The starting design was an 86-residue helical minibinder, modelled against a 3-hydroxyacyl-CoA dehydrogenase from an unclassified Leucobacter (the sequence may be just one domain).

Target: MTAPPQTSATIRERRPRTGTPIIHPRHVAVPDDPPLPGTITVHLIRNLAVCAVEALDGVRPIEQFSAWITHEVAVALTLRRQLRQERHASYRDRRRRVPAPGAVQLSQPAAGVIEAAIVITSEGHSFAVAMRLEWLRGRWRATHLTVL

Starting design: DSKIIKEIIKDDSDFQDLIEKIQDKVQNTTDEDKEQIILKLALLLIRLWYYIDELKKGPDGDDSDEIIKEIKNIIKQIKELLAELQ

A model of the two together, with the target as the first chain:
């Protein structure tokens, strides 16, 4: 997760996040087409998806990947992890396996925005991680992340 | 649809309930052909969530109408994909 990703990305538009006041960075203008080679790849997106699942399972501290998510995503993951632990309190599941990332589908609805869906396989079950990544103040961050 | 949208923006837990209902349908799917449906659902859900959050910011009437239109289209596509799951 610490390796810089490599993907083609163009920043043409920014949208503020829900629940957070619009915060202008030091510079309100971002160049119309700032390609940022090496800043995001399919491998990083897959790795981020696995990190999020491991965090929900309680086996990865969220701070290990907090540079790649917003505060709001970190809070949501913390709450969802707590709810998962409460559901397992009376029905213990000790058969968790390392999540394995699979197929990825990407969309770029605007400059500086990537939407991603990643299949995760664990113990013969497939599910998906969905995320929206935005280029914010010089770095990619997941602004929305959920597990199906 | 309009009633559902207004309920969604009033309470974040209603969006989580929608996610859980979709998760229940998807988790019972083992068919590789349905993996593509799962990926499409996931992309639609993340986009739906983004637009719901944008609507909660209280945009002006013209921007609100466009966001509501996008939400309605996304919900329609989600319903169609869920119908393809058995």
């Amino acid at each position: 997760m610490t390796a810089p990703p490599q993907t083609s990305a163009t920043i043409r538009e920014r949208r503020p996040r829900t629940g957070t006041p619009i915060i202008h960075p030091r510079h309100v203008a971002v160049p119309d087409d700032p390609p940022l080679p090496g800043t995001i790849t399919v491998h990083l997106i897959r790795n981020l998806a696995v990190c999020a699942v491991e965090a929900l399972d309680g086996v990865r501290p969220i701070e290990q990947f907090s540079a790649w998510i917003t505060h709001e995503v970190a809070v949501a993951l913390t709450l969802r992890r707590q709810l998962r632990q409460e559901r397992h309190a009376s029905y213990r599941d000790r058969r968790r396996r390392v999540p394995a990332p699979g197929a990825v589908q990407l969309s770029q609805p605007a400059a500086g925005v990537i939407e991603a869906a990643i299949v995760i396989t664990s113990e013969g079950h497939s599910f998906a991680v969905a995320m929206r990544l935005e280029w914010l103040r010089g770095r990619w961050r997941a602004t929305h992340l959920t597990v199906l | 649809d309009s009633k559902i949208i207004k309920e969604i923006i009033k309470d974040d837990s209603d969006f989580q309930d929608l996610i859980e209902k979709i998760q229940d349908k998807v988790q019972n799917t083992t068919d590789e052909d349905k993996e593509q449906i799962i990926l499409k659902l996931a992309l639609l859900l993340i986009r739906l969530w983004y637009y719901i959050d944008e609507l909660k910011k209280g945009p002006d009437g013209d921007d609100s109408d466009e966001i509501i239109k996008e939400i309605k289209n996304i919900i329609k596509q989600i319903k169609e994909l869920l119908a393809e799951l058995q």

Binder helix 2 lay across the target's beta strands. Its E35, L39 and L43 covered target residues around Q105 and E115 to V119, while I46, W49 and Y50 sat around target R132 and H144. Binder R47 formed a salt bridge with target E115, and binder D53 hydrogen-bonded to target H144. Binder L45, along with Q23 from helix 1, met target L148.

All structures and binding effects here were computed from models, and none was measured. Each design was built on the best one so far, the parent sequence.

## Design 1: E35L

Once E35L was made, the predicted interaction with the target stayed about as strong as in the parent sequence. Leucine rested against target V119 just as glutamate had. Binder Q36 gained a hydrogen bond to target Q105, and binder L39 reached target A103. A hydrophobic side chain seems a natural partner for valine, but the glutamate's carbon stem may have been enough.

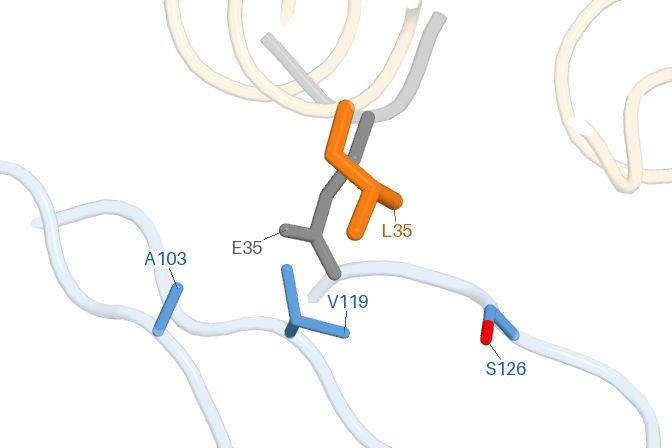
E35L near target A103, V119 and S126, with the old side chain gray, the new one orange and target residues blue. In every panel, a dashed line is a polar contact in that particular model; the discussion ignores those that don't recur across predictions.

## Design 2: E35M

E35M, compared with the parent sequence, was predicted to preserve affinity. The flexible methionine also lay against target V119, and binder Q36 picked up a backbone hydrogen bond with target Q105. Charge seemed to matter little at position 35, and neither swap was kept.

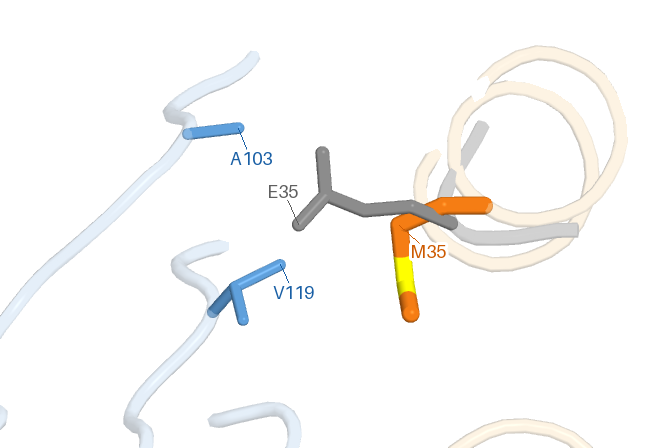
E35M with target A103 and V119.

## Design 3: L45F+E54F

I checked L45F+E54F in silico, and it looked like a wash. Phenylalanine at 45 kept the leucine's contact with target L148 and added T146, while position 54 stayed off the target. Binder E35 and L39 also reached target A103. There was apparently room for a ring at 45, but the pair brought no net benefit.

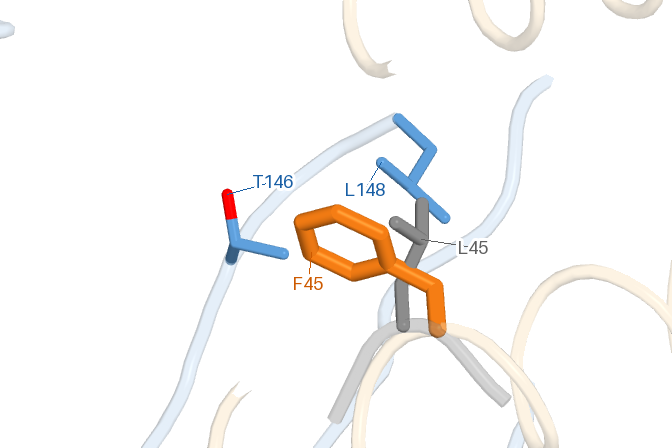
L45F with target T146 and L148.

## Design 4: I19A+E35L

If I had to sum up the prediction for I19A+E35L in a word, it'd be neutral. Binder I19 had only grazed target T146 and L148, and alanine still grazed L148. L35 again met target V119, and the gains of design 1 returned, along with a contact between binder V26 and target S126. Binder Q23 lost its hydrogen bond to the backbone of target V147.

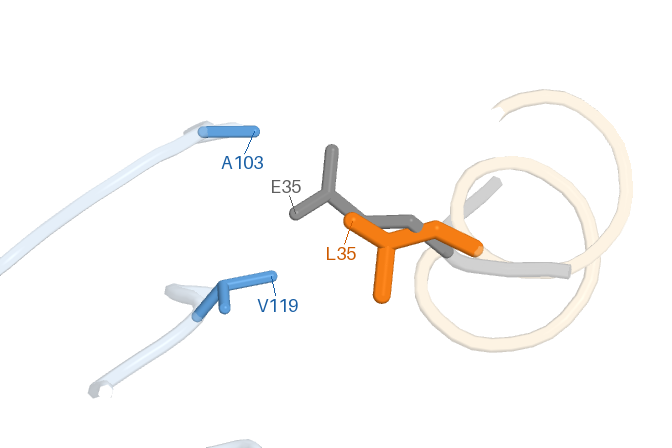
E35L with target A103 and V119.

## Design 5: Q23S

Computed scoring of Q23S placed it level with the parent sequence. Serine still touched target L148 but gave up the hydrogen bond to the backbone of target V147, probably because it was too short. As a lone swap, this suggested that the bond contributed little.

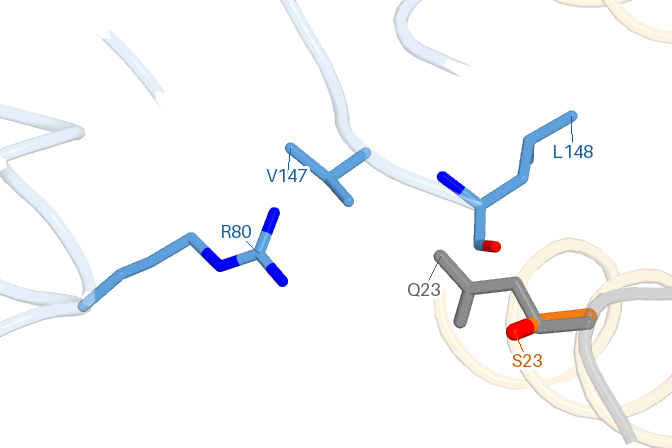
Q23S with target R80, V147 and L148.

## Design 6: L43Y+D53S

Once L43Y+D53S was made, the predicted interaction was undermined. Binder L43 had nestled among target Q105, E115, A116 and A117, whereas tyrosine instead contacted and hydrogen-bonded to target S107. Serine at 53 lost the aspartate's bond to target H144.

The binder also moved. Its I38 reached target F127 and A128, but its W49 left target L145, and its R47 lost a hydrogen bond to target S107 and approached the like-charged target R132. Tyrosine may have been too large for the leucine's spot, though either swap could have caused the drop.

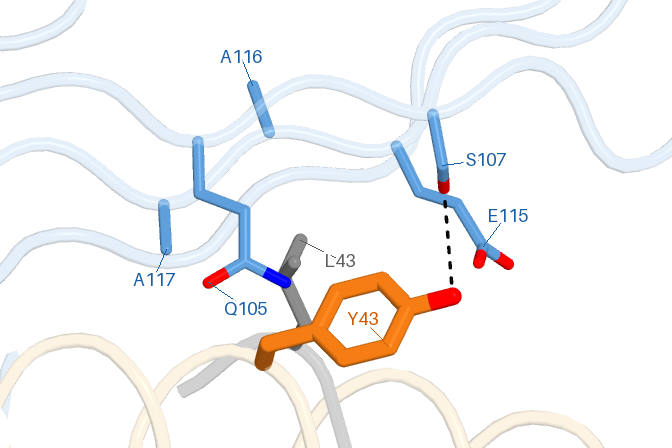
L43Y with target Q105, S107, E115, A116 and A117.

## Design 7: L41G

L41G, compared with the parent sequence, was predicted to leave affinity about the same. Neither residue made lasting contact with the target, though the bond from binder Q23 to target V147 disappeared. Glycine generally destabilizes helices, a cost that an interface comparison may miss.

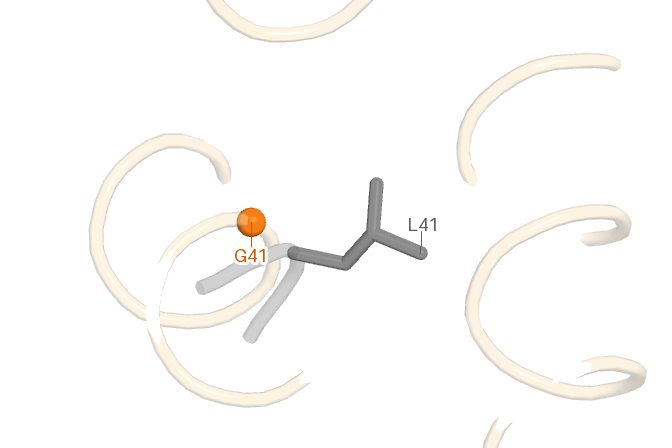
L41G, with no target residue close enough to draw.

## Design 8: L41T

Checked in silico, L41T made no real difference. Threonine stayed clear of the target, as leucine had, which probably explained why position 41 tolerated both swaps.

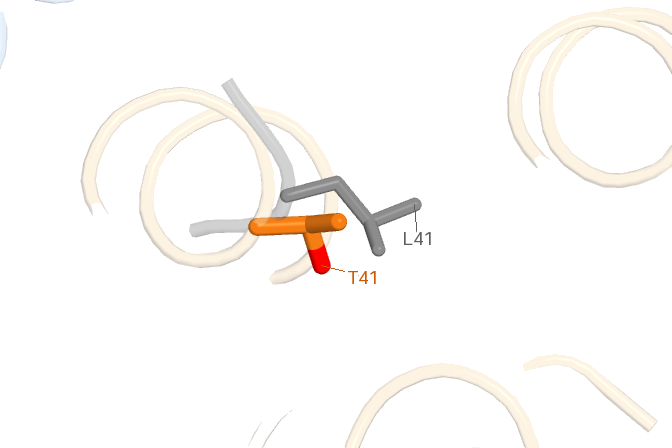
L41T, with no target residue near enough to show.

## Design 9: Q23N+D53P

In a word, the prediction for Q23N+D53P was worse. Asparagine kept the contact with target L148 but lost the bond to target V147, and proline lost the bond to target H144. Since Q23S had shed the same V147 bond harmlessly, I suspected position 53. Proline can also distort a helix, so the missing hydrogen bond need not have been the whole cause.

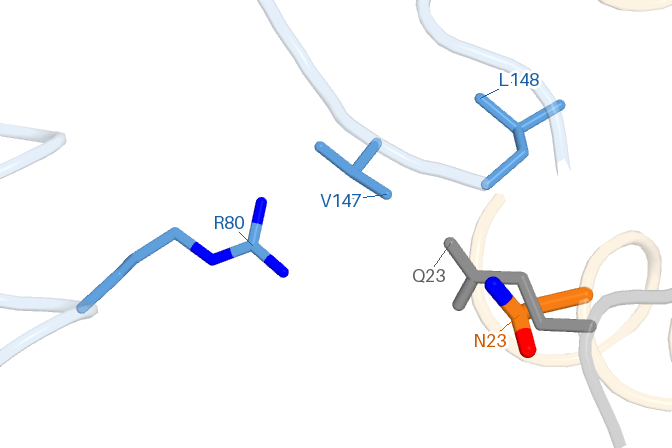
Q23N with target R80, V147 and L148.

## Design 10: I19A+D62E

Computed scoring put I19A+D62E on a par with the parent sequence. This time alanine at 19 lost the isoleucine's faint contacts with target T146 and L148 altogether, and binder Q23 again let go of target V147. Position 62, in helix 3, was off the interface before and after. Both positions looked peripheral.

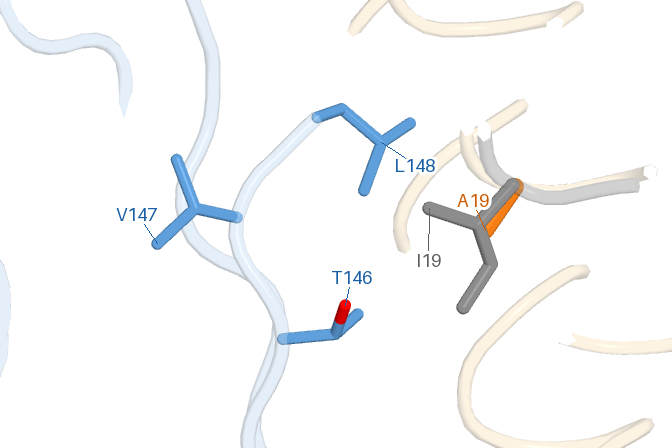
I19A with target T146, V147 and L148.

## Design 11: I46A+E54Y

Once I46A+E54Y was made, the predicted interaction was severely weakened. Binder I46 had sat among target E115, A130, M131, R132 and H144, and alanine only brushed A130 and M131. Tyrosine at 54 skimmed target T20 and P21, where glutamate had made no lasting contact. The binder shifted, bringing its A42 against target A117 and A130 and breaking the bond from its R47 to target S107.

Stripping a branched hydrophobic side chain from the middle of the interface was the likeliest cause, although I46A was not tested alone.

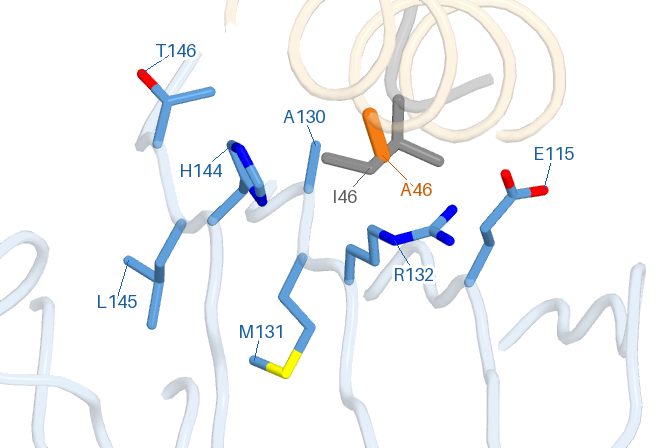
I46A with target E115, A130, M131, R132, H144, L145 and T146.

## Design 12: W49I+D62E

W49I+D62E, compared with the parent sequence, was predicted to maintain affinity. Tryptophan had covered target H144 and L145, while isoleucine met target T146, and binder I46 took over contact with target L145. Position 62 remained uninvolved. That rearrangement may be why a smaller hydrophobic residue sufficed at 49.

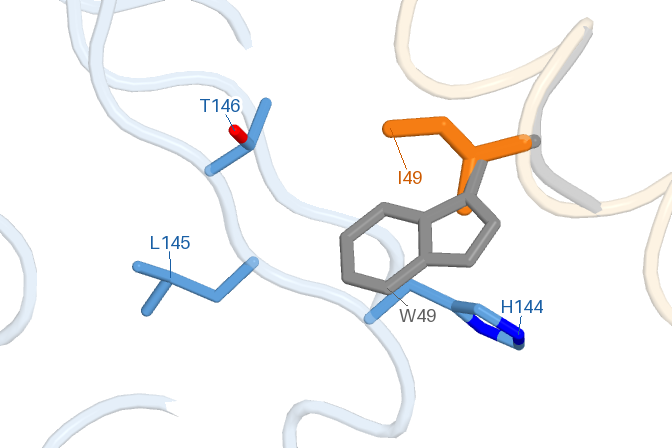
W49I with target H144, L145 and T146.

## Design 13: E54R

I checked E54R in silico, and it looked like an even trade. The charge was reversed, but neither side chain engaged the target consistently. With E54F also tolerated in design 3, this strengthened the case against I46A in design 11.

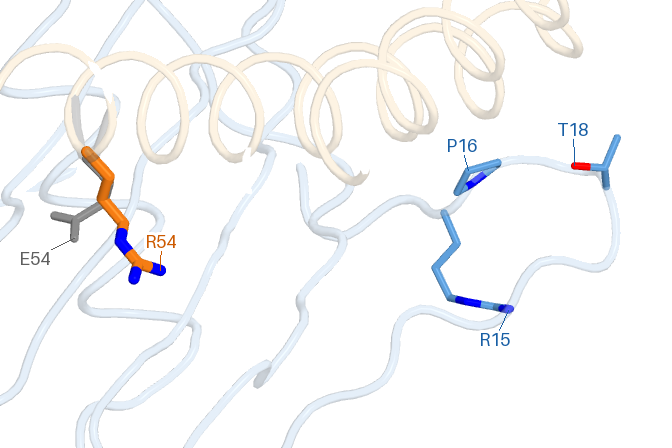
E54R with target R15, P16 and T18.

## Design 14: I22V+L43Y

If I had to give the prediction for I22V+L43Y one word, it'd be worse. Valine at 22 settled against target L148, which isoleucine had only grazed. Tyrosine at 43 again abandoned the leucine's contacts with target Q105, E115, A116 and A117 for a hydrogen bond to target S107. The binder moved, its I38 and L39 reached target A128 and A103 respectively, and its R47 lost the S107 bond.

Seeing this pattern with two different partner swaps pointed to the tyrosine. Its new hydrogen bond apparently could not make up for the lost fit.

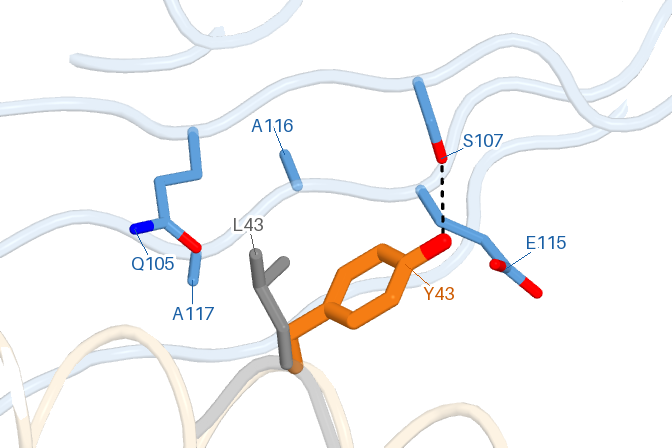
L43Y with target Q105, S107, E115, A116 and A117.

## Design 15: L39H+A42L

Computed scoring of L39H+A42L placed it above the parent sequence. Binder A42 had only loosely approached target A117, A128, A130 and L148, while leucine made solid contact with A117, A128 and L148. Small target alanines plausibly left a hollow that it could fill. Histidine at 39 kept the old contacts with target Q105 and A117, gave up I118 and V119, and hydrogen-bonded to the backbone of target A103.

As the binder resettled, its V26 reached target A128. Its E35 left target V119, and its Q23 and R47 lost their bonds to target V147 and S107. The credit could not be divided between the two swaps, and both went into the new parent sequence.

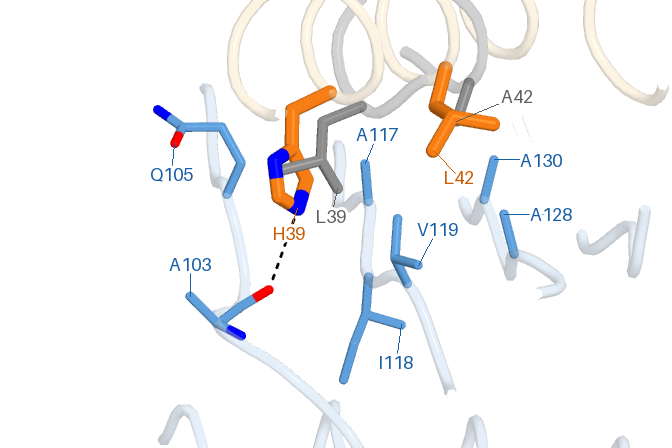
L39H+A42L with target A103, Q105, A117, I118, V119, A128 and A130.

## Design 16: D11A

Once D11A was added to L39H+A42L, the predicted interaction was strengthened. Neither aspartate nor alanine at this helix 1 position held a contact with the target, so the contacts did not explain the gain. Alanine favors helices and the swap removed a negative charge, but either explanation would be a guess. D11A joined the parent sequence.

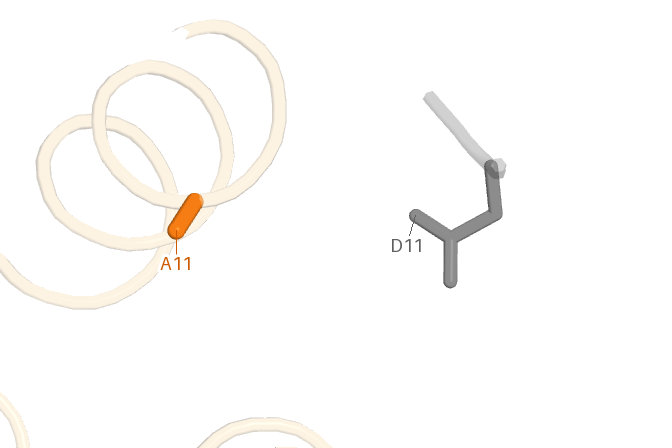
D11A, with the old binder overlaid on the new pose and no target residue close enough to draw.

## Design 17: L45M

L45M, compared with the updated parent sequence, was predicted to preserve affinity. Methionine kept the contact with target L148 and added T146, as phenylalanine had earlier. The binder shifted, and its I22 lost contact with target L148. The changes may have cancelled out, and L45 stayed.

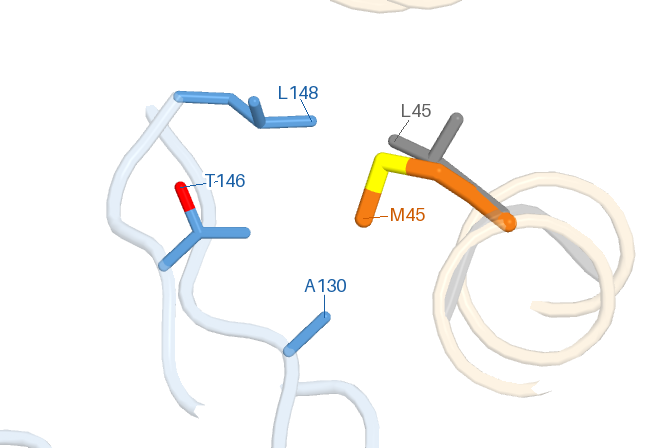
L45M with target A130, T146 and L148.

## The final design

The best design overall was design 16, carrying D11A+L39H+A42L. It was predicted to bind better than the starting design, and its interface was modelled with confidence.

Final sequence: DSKIIKEIIKADSDFQDLIEKIQDKVQNTTDEDKEQIIHKLLLLLIRLWYYIDELKKGPDGDDSDEIIKEIKNIIKQIKELLAELQ

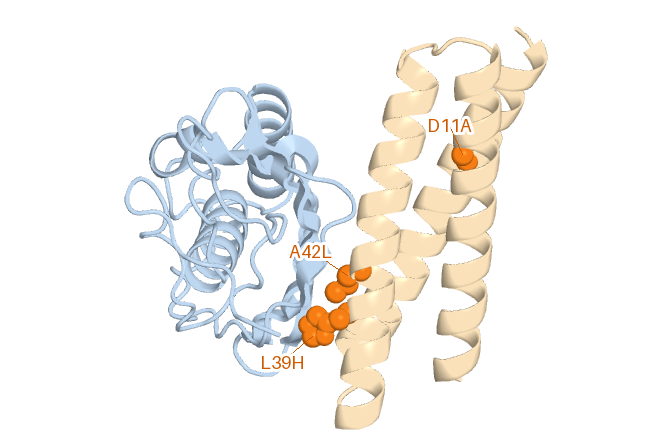
The whole final complex, with the target pale blue, the binder pale orange and side chains that differ from the start as orange spheres.

## What this target wants

The predictions favored a helix with well-fitted aliphatic side chains against the target's strands: binder L42 over target A117 and A128, L43 between target Q105 and E115 to A117, and I46 by target A130 to R132. Leucine at 42 was favored together with histidine at 39, which bonded to the target backbone at A103. Alanine at binder position 11 helped for unclear reasons.

Around that core, the best model kept binder D53 bonded to target H144, R47 paired with target E115, and Y50 against target R132 and H144, although those last two binder positions were never varied. Binder positions 45 and 49 accepted other hydrophobic residues, and the swaps tried at 19, 35, 41 and 62 made little difference, as did Q23S and E54R.

The predictions argued most strongly against shrinking binder I46, and also against tyrosine at 43 and serine or proline at 53, though each was seen only in paired swaps. Extra contacts at the edges were often neutral, so I would preserve the central fit first.